The target was a bacterial head-tail adaptor protein.

Target sequence: MPAFSGALDLLFADPNLAQEAWHRDSEGQFTRIRIIMRRNDDVTTFGAARLVSETLRFDVRVSELPAPRPDEQILLGEETFLIQGEPIRDRERLIWTIEAAPA

Starting antibody Fv, numbered sequentially along each chain: VH: QVQLQESGPGLVKPSQTLSLSCTVSGGSISSGGNYWSWIRQYPGKGLEWIGYIINSGRTKYNPSLKSRITISQHTSENQFSLKLNSVTVADTAVYYCARHTVAPRPRDAKEIWGQGTMVTVSS VL: QSVLTQPPSASGSPGQSVTISCTGTSSDVGELILFSWYQHHPGKAPKLIISENKYRPSGVPDRFSGSKSGNTASLTVSGLQAEDEAEYYCSSRSPSDYWVFGGGTKLTVL

This is the structural model for those sequences.
Amino acid sequence: MPAFSGALDLLFADPNLAQEAWHRDSEGQFTRIRIIMRRNDDVTTFGAARLVSETLRFDVRVSELPAPRPDEQILLGEETFLIQGEPIRDRERLIWTIEAAPA
Amino acid sequence: QVQLQESGPGLVKPSQTLSLSCTVSGGSISSGGNYWSWIRQYPGKGLEWIGYIINSGRTKYNPSLKSRITISQHTSENQFSLKLNSVTVADTAVYYCARHTVAPRPRDAKEIWGQGTMVTVSS
Amino acid sequence: QSVLTQPPSASGSPGQSVTISCTGTSSDVGELILFSWYQHHPGKAPKLIISENKYRPSGVPDRFSGSKSGNTASLTVSGLQAEDEAEYYCSSRSPSDYWVFGGGTKLTVL
Repeated sequence: MPAFSGALDLLFADPNLAQEAWHRDSEGQFTRIRIIMRRNDDVTTFGAARLVSETLRFDVRVSELPAPRPDEQILLGEETFLIQGEPIRDRERLIWTIEAAPA
Repeated sequence: QVQLQESGPGLVKPSQTLSLSCTVSGGSISSGGNYWSWIRQYPGKGLEWIGYIINSGRTKYNPSLKSRITISQHTSENQFSLKLNSVTVADTAVYYCARHTVAPRPRDAKEIWGQGTMVTVSS
Repeated sequence: QSVLTQPPSASGSPGQSVTISCTGTSSDVGELILFSWYQHHPGKAPKLIISENKYRPSGVPDRFSGSKSGNTASLTVSGLQAEDEAEYYCSSRSPSDYWVFGGGTKLTVL
């Protein structure tokens, strides 16, 4: 039922939790998405410079991005990242968890 | 190495249709992930994007020209073409064909351009 | 048509750095805009030197660098050499697949 997806939509609309990004598929088509960055267990350093040099891990709603694939681009700010491996869909099929490395 | 070569008439009269072909060698026009594009440069001026076609046949045209443009694929000849209707002196330019490839890494972006062909519109 | 505004000319002495700006006039707040830069020597095809705001394609010297702030892109040519004398065009591409070129900047090496 949509009650859980509605709460999820509020979460992804929160500017303190989610941020704008773009997905670009293998045909070059763009989709605007909102992503929520996942926290590492060791949170000693996070920042723009660190994100440029490290793999991102983030969530995006399946409703925004139905079929992400390895090696497709994620554009965040001025930076391009490439999806690494297969995106992982949650049990409820509402969220993709994606790892992406700097291009 | 993929190479592109423009061909067509160098002189076209006003109100006629300008027809150009781009021959692709060392690669296939049917390969995915490529935009097969036409760009022109006015004498002593800047560049203007005309449009592209992709392997599925989908096109996108410059809005200022779109009513006069047709870009087509000719897969048996490994070519793509530009037709520009109702030309005027303002259409006098060097015409380039180009391949723009979607690359996963931006630093692997590579564009292949033809040499360009001069088209003069004059009575 | 959307306008990308570049200065018509720029100049520098050998060994210096020159920065060429490119400013879009349309407000695309919330849109991703990807700028590219082309080097164009007369009689040759344009050459892509900066892709997606800041990335150098393979074979482009690292003295060429690009950046973007809002709707303004910048190309910096450091360690200026005589062969850098050329016309430089910015272009932009948005998610709507539109492709627009700036008017070009003639770079003179003094």

Every structure and every change in binding here was predicted, not measured.

## Round 1

We began with VH I54F in CDR-H2 and VH V102R in CDR-H3. The isoleucine had grazed target E27, and the valine had rested against target G28.

The binder with these replacements was predicted to be a stronger hit than the starting design and became the parent. The phenylalanine found no steady contact, while the arginine lay against target G28 and R24, despite the like charge. That added packing may have outweighed a lost backbone hydrogen bond from VH A103 to target Q73.

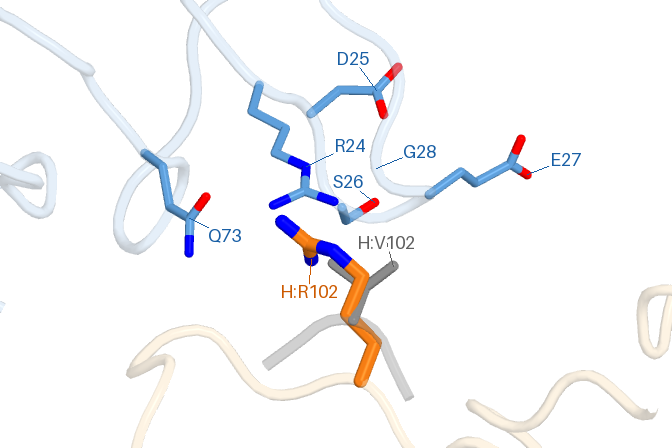
VH V102R near target R24 and G28, with the old side chain gray, the new one orange and target residues blue. Each close-up shows one of several predicted models, with close polar atoms joined by dashes; a bond that most other predictions lack is treated as absent in the text.

## Round 2

Next came VH A103P with VL L32E, Y98A and W99Y. Only the leucine had been well engaged, against target W22, F30 and L75.

This variant was predicted to bind far less tightly than the parent. No reliable pose emerged, but placing a charge on that hydrophobic patch was a plausible cause.

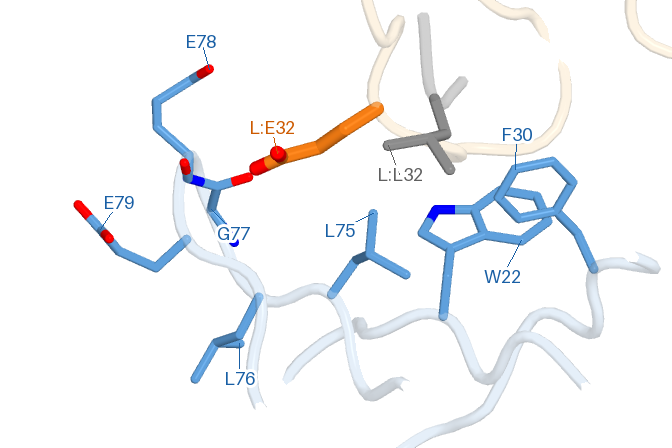
VL L32E, laid onto the parent's pose, beside target W22, F30 and L75.

## Round 3

VH A103T, VL V29A and VL S94P replaced residues that had brushed target Q73, R32 and F30, respectively.

The prediction classed this mutant as affinity-reducing. The threonine kept its light touch and the other two lost theirs, small changes that hardly explained the result.

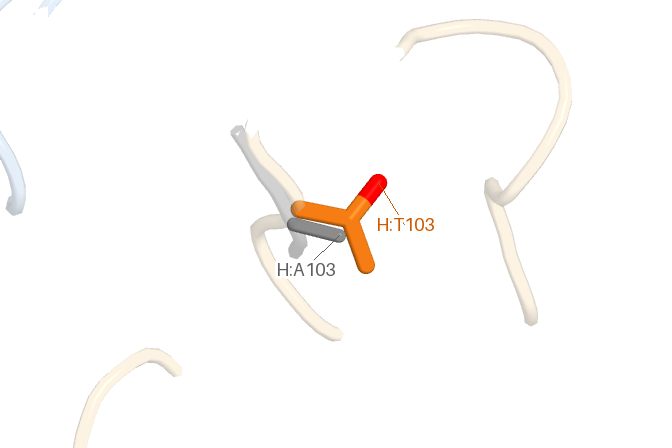
VH A103T, with no target residue close enough to draw.

## Round 4

VH R102Y replaced the arginine lying on target R24 and G28. VL Y55W replaced a tyrosine that had leaned on target T80 and hydrogen-bonded to its backbone.

This binder was modelled as a comparable hit to the parent, which was kept. The new tyrosine spread across target R24, S26, E27, G28 and Q73, while the tryptophan left target T80 for target A103. Gains and losses perhaps cancelled.

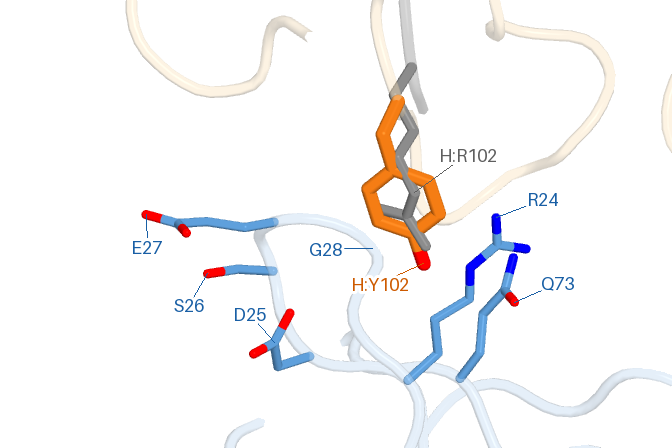
VH R102Y beside target R24 through G28 and Q73.

## Round 5

VH R102Q and P104L came with VL V29F and L34I. The proline had sat on target D71 and L82, its backbone hydrogen-bonded to Q73, and VL L34 had covered target F30 and L75.

The variant was expected to bind far less tightly than the parent. Without a trustworthy pose, no single replacement could be blamed.

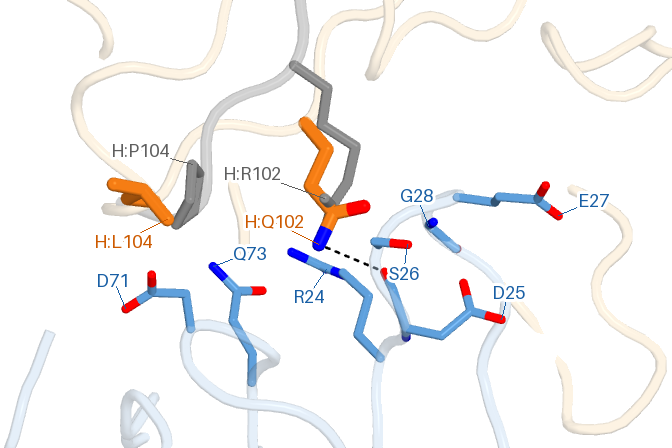
VH R102Q and P104L near target R24, G28, D71 and Q73.

## Round 6

VL L34Y changed that same CDR-L1 leucine, while VL R93P removed a CDR-L3 arginine close to the like-charged target R24.

The mutant was computed to be strongly affinity-reducing and could not be placed with confidence. Tyrosine's bulk or proline's backbone constraint may have outweighed any relief from repulsion.

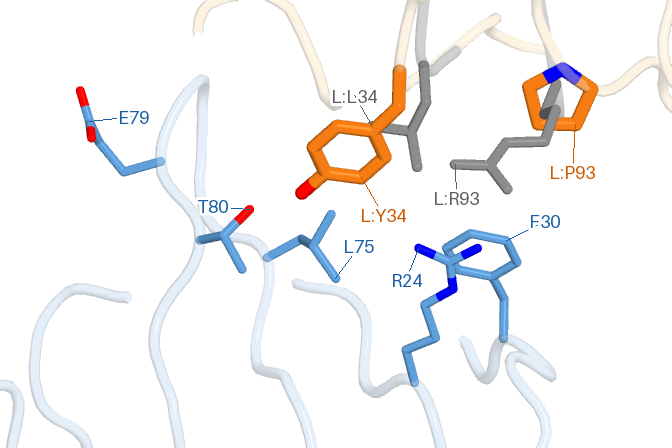
VL L34Y and R93P, laid onto the parent's pose, near target R24, F30 and L75.

## Round 7

Then came VL E52T, N53T, S94R and P95L. The glutamate had formed a salt bridge with target R24, and the proline had nestled against target W22 and F30.

This binder was predicted to be a far weaker hit than the parent. Its pose was uncertain, but threonine cannot make that salt bridge, which probably contributed.

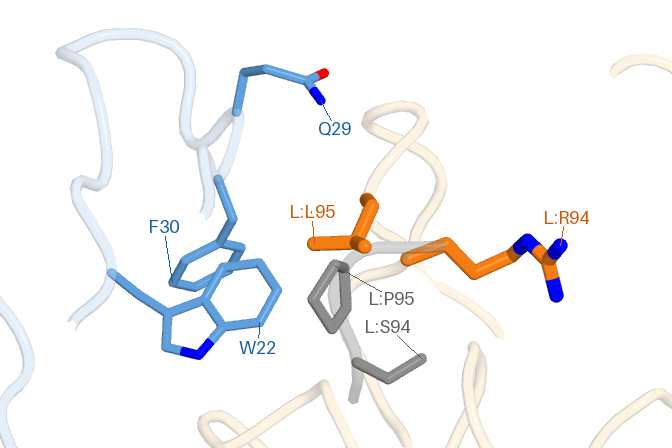
VL P95L and S94R near target W22, Q29 and F30.

## Round 8

VH R102S joined VL L32V, R93E and S94P. Both arginines had been near target R24, the leucine had covered the hydrophobic patch, and the serine had skimmed target F30.

The variant was modelled to bind less tightly than the parent. It took a different pose, with VH S102 hydrogen-bonded to the backbone of target G28 and VL E93 against target W22. VL V32 only grazed target E20, so lost hydrophobic packing may have mattered.

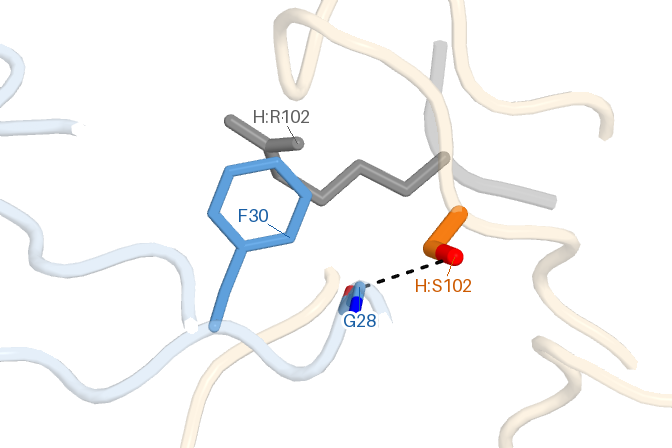
VH R102S near target G28 and F30, with the parent laid onto the new pose.

## Round 9

VL L32I, Y98P and W99Y followed. The leucine had contacted target W22, F30 and L75, whereas neither CDR-L3 aromatic had a steady partner.

The prediction classed this mutant as affinity-enhancing, and it became the parent. None of the new residues held a steady contact. Instead, VL I33 settled onto target W22 and F30, and VL L34 reached target R24, suggesting an indirect benefit from loop rearrangement.

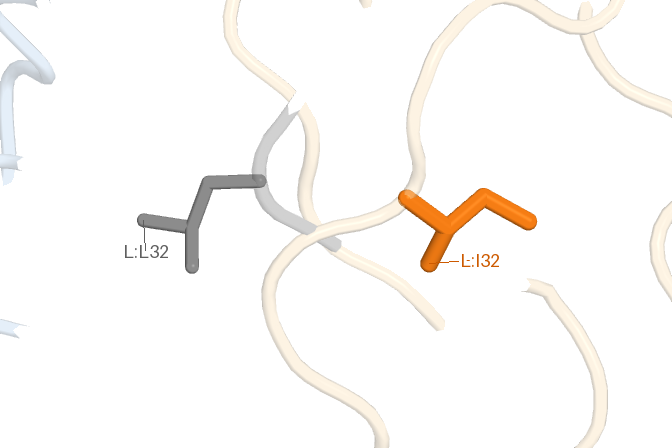
VL L32I, with the parent laid onto the new pose and no target residue near enough to draw.

## Round 10

VH R102G and P104H came with VL L34P and E52D. In this parent, the arginine had hydrogen-bonded to the backbone of target D25 and S26, and the proline had sat on target D71 and L82. The leucine and glutamate had both engaged target R24.

This binder was expected to be a far weaker hit than the parent. The glycine lost those hydrogen bonds, the histidine left target L82, and VL P34 no longer reached target R24. VL D52 kept the salt bridge but dropped a hydrogen bond to target Q73. The losses probably added up.

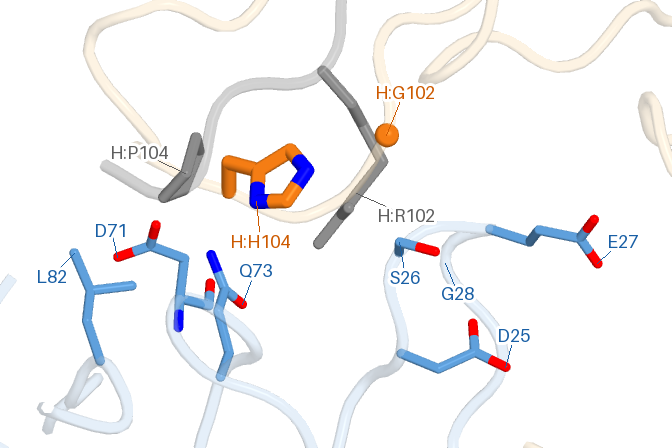
VH R102G and P104H near target D25, S26, D71, Q73 and L82.

## Round 11

VH F54Y joined VL K54E and P95V. The phenylalanine had leaned on target E27, the lysine had paired with target E79, and the proline had met target W22 and F30.

The variant was predicted to bind less tightly than the parent. The tyrosine gained a hydrogen bond to the backbone of target S26, but the salt bridge vanished and the valine lost target F30. Glutamate likely suited the target's acidic E78 and E79 poorly.

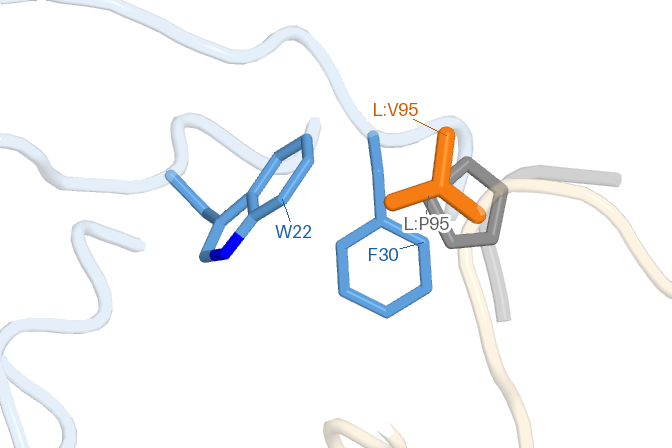
VL P95V beside target W22 and F30.

## Round 12

Next were VL E31H, L34D and S94K. The glutamate had bridged to target R32, the leucine had touched target R24, F30 and L75, and the serine had brushed target F30.

The mutant was computed to be strongly affinity-reducing. No dependable pose emerged, though burying aspartate against hydrophobic side chains was one likely cost.

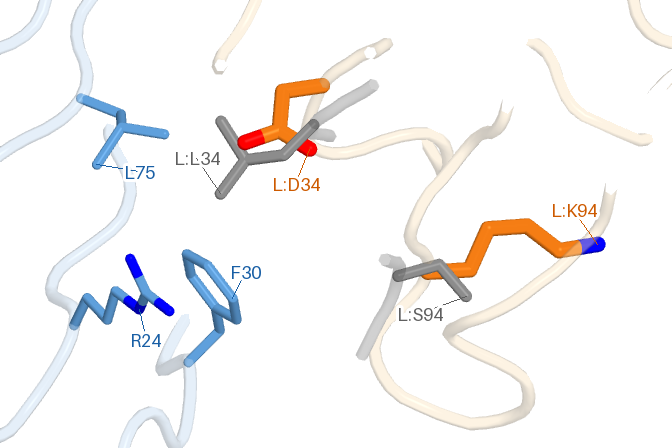
VL L34D and S94K near target R24, F30 and L75.

## Round 13

VH A103P and A109R came with VL R93E and D97Y. VL R93 had rested on target F30, close to the positive charge of target R24. The others had made little or no contact.

This binder was predicted to be a stronger hit than the parent and took its place. VL E93 formed a salt bridge with target R24, and VL I32 took over the hydrophobic patch from VL I33. Turning repulsion into attraction probably helped, though context mattered: the same glutamate had made no such bridge in round 8.

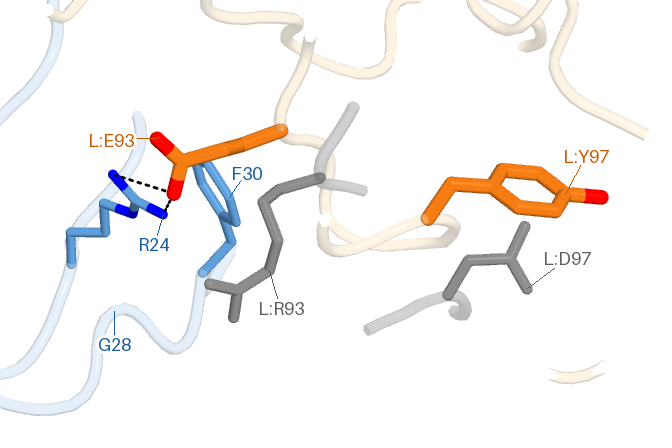
VL R93E and D97Y near target R24, G28 and F30.

## Round 14

VL L34R, N53K and E93F followed. The leucine had lain on target F30, the asparagine had grazed target E78, and the glutamate had paired with target R24.

The variant was modelled to bind far less tightly than the parent. The arginine hydrogen-bonded to target T80 and the E79 backbone, and the lysine bridged to target E78. Those gains apparently could not repay a lost salt bridge to target R24 and the departure of VL positions 32 and 34 from target F30.

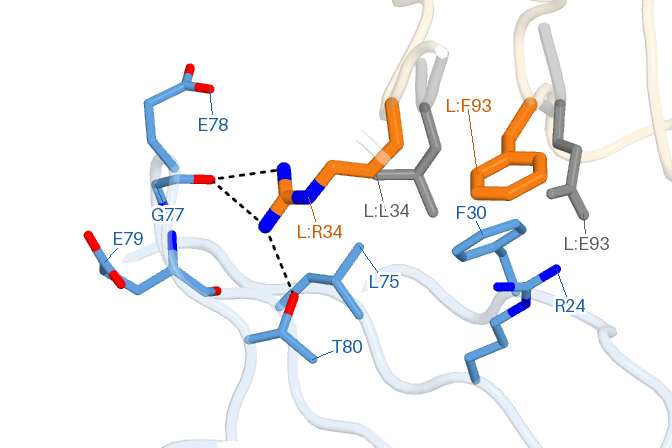
VL L34R and E93F near target R24, F30, L75, E79 and T80.

## Round 15

VH F54Y came with VL L34Y, K54N and Y55T. The old residues had engaged target E27, F30, E79 and T80, respectively.

The prediction classed this mutant as strongly affinity-reducing. With no credible pose, crowding at VL position 34 and a lost salt bridge to target E79 remained only suspects.

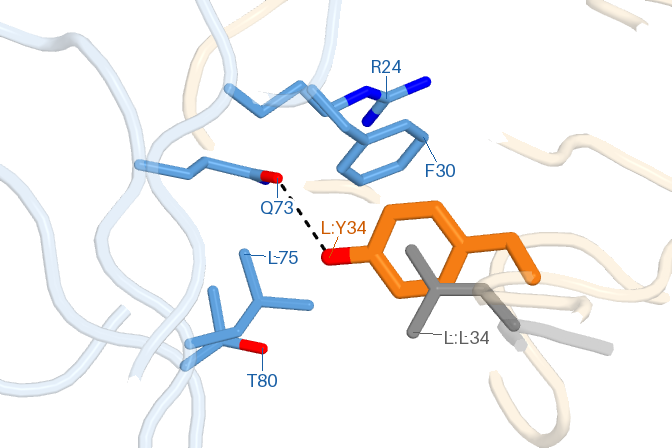
VL L34Y near target R24, F30 and L75.

## Round 16

VH P104W and P106F joined VL E31Y. The first proline had held target D71, Q73 and L82, while the other two residues had made only glancing contacts.

This binder was expected to be a far weaker hit than the parent. The tryptophan reached target S26 but lost L82 and the backbone hydrogen bond to Q73, and the phenylalanine met target A103. Exchanging two rigid prolines for bulky aromatics may have distorted CDR-H3.

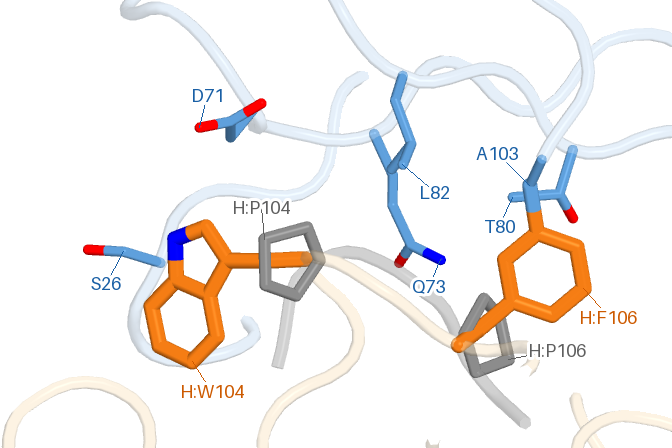
VH P104W and P106F near target S26, D71, Q73, L82 and A103.

## Round 17

VH S56G came with VL E31D and Y55H. The serine had skimmed target E27, the glutamate had brushed target W22 and R32, and the tyrosine had pressed against target T80.

The variant was predicted to bind less tightly than the parent. The aspartate gained a salt bridge with target R32, but the histidine scarcely reached target T80, and VH R102 came away from target E27 and G28. Lost packing seemed to outweigh the new charge pair.

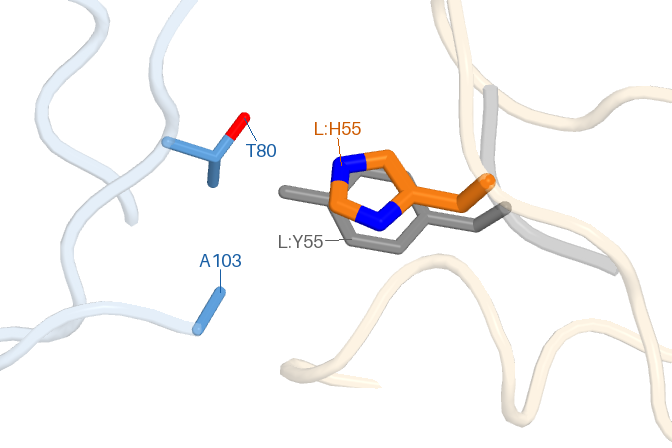
VL Y55H near target T80 and A103.

## Round 18

VH R102L replaced the arginine on target E27 and G28, and VL I32P replaced the isoleucine on target W22, F30 and L75.

The mutant was computed to be affinity-neutral, and the parent stayed. The proline kept all three contacts and the leucine kept target E27, suggesting that neither position needed one particular side chain.

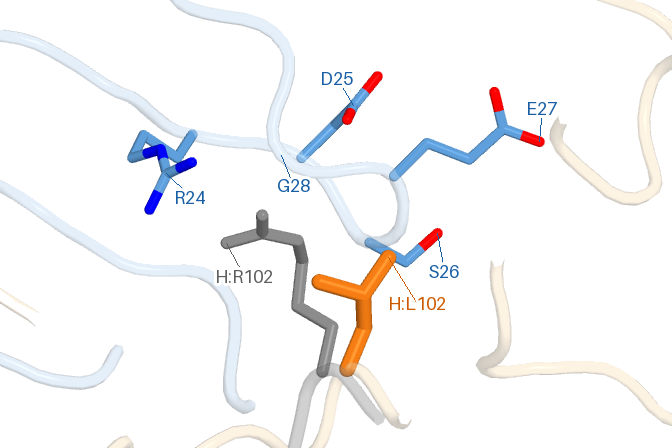
VH R102L beside target R24 through G28.

## What the predictions favored

The best design came from round 13 and was predicted to bind far more tightly than the start, with moderate confidence in its interface. It carried VH I54F, V102R, A103P and A109R, with VL L32I, R93E, D97Y, Y98P and W99Y.

Final design: VH: QVQLQESGPGLVKPSQTLSLSCTVSGGSISSGGNYWSWIRQYPGKGLEWIGYIFNSGRTKYNPSLKSRITISQHTSENQFSLKLNSVTVADTAVYYCARHTRPPRPRDRKEIWGQGTMVTVSS VL: QSVLTQPPSASGSPGQSVTISCTGTSSDVGEIILFSWYQHHPGKAPKLIISENKYRPSGVPDRFSGSKSGNTASLTVSGLQAEDEAEYYCSSESPSYPYVFGGGTKLTVL

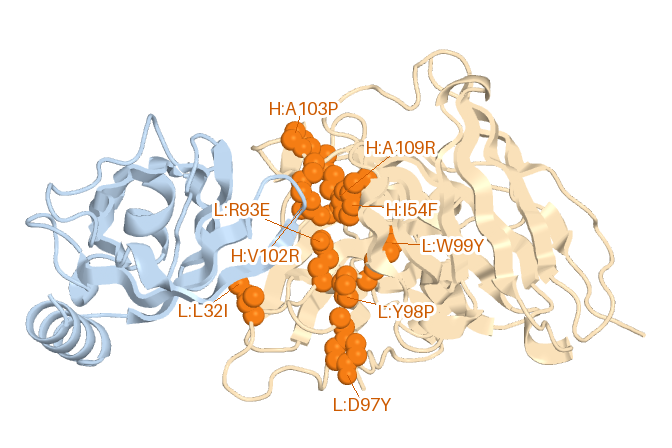
The final complex, with the target pale blue, the binder pale orange and side chains changed from the start as orange spheres.

Because replacements always came in groups, the lessons for single positions remained inferences. The predictions favored nonpolar cover for target W22, F30 and L75: isoleucine or proline at VL 32, leucine at VL 34 and proline at VL 95. Around that patch they favored complementary charges, with VL E52 and E93 facing target R24, and VL K54 and K68 facing target E79 and E78.

They also favored VH F54 against target E27, VH P104 against target D71 and L82, and a large aromatic at VL 55. VH 102 did best with a sizeable side chain, such as arginine, tyrosine or leucine.

They disfavored charge at VL 32 or 34, broken salt bridges to target R24 or E79, and above all replacement of VL L34 or VH P104, which always accompanied a large predicted loss.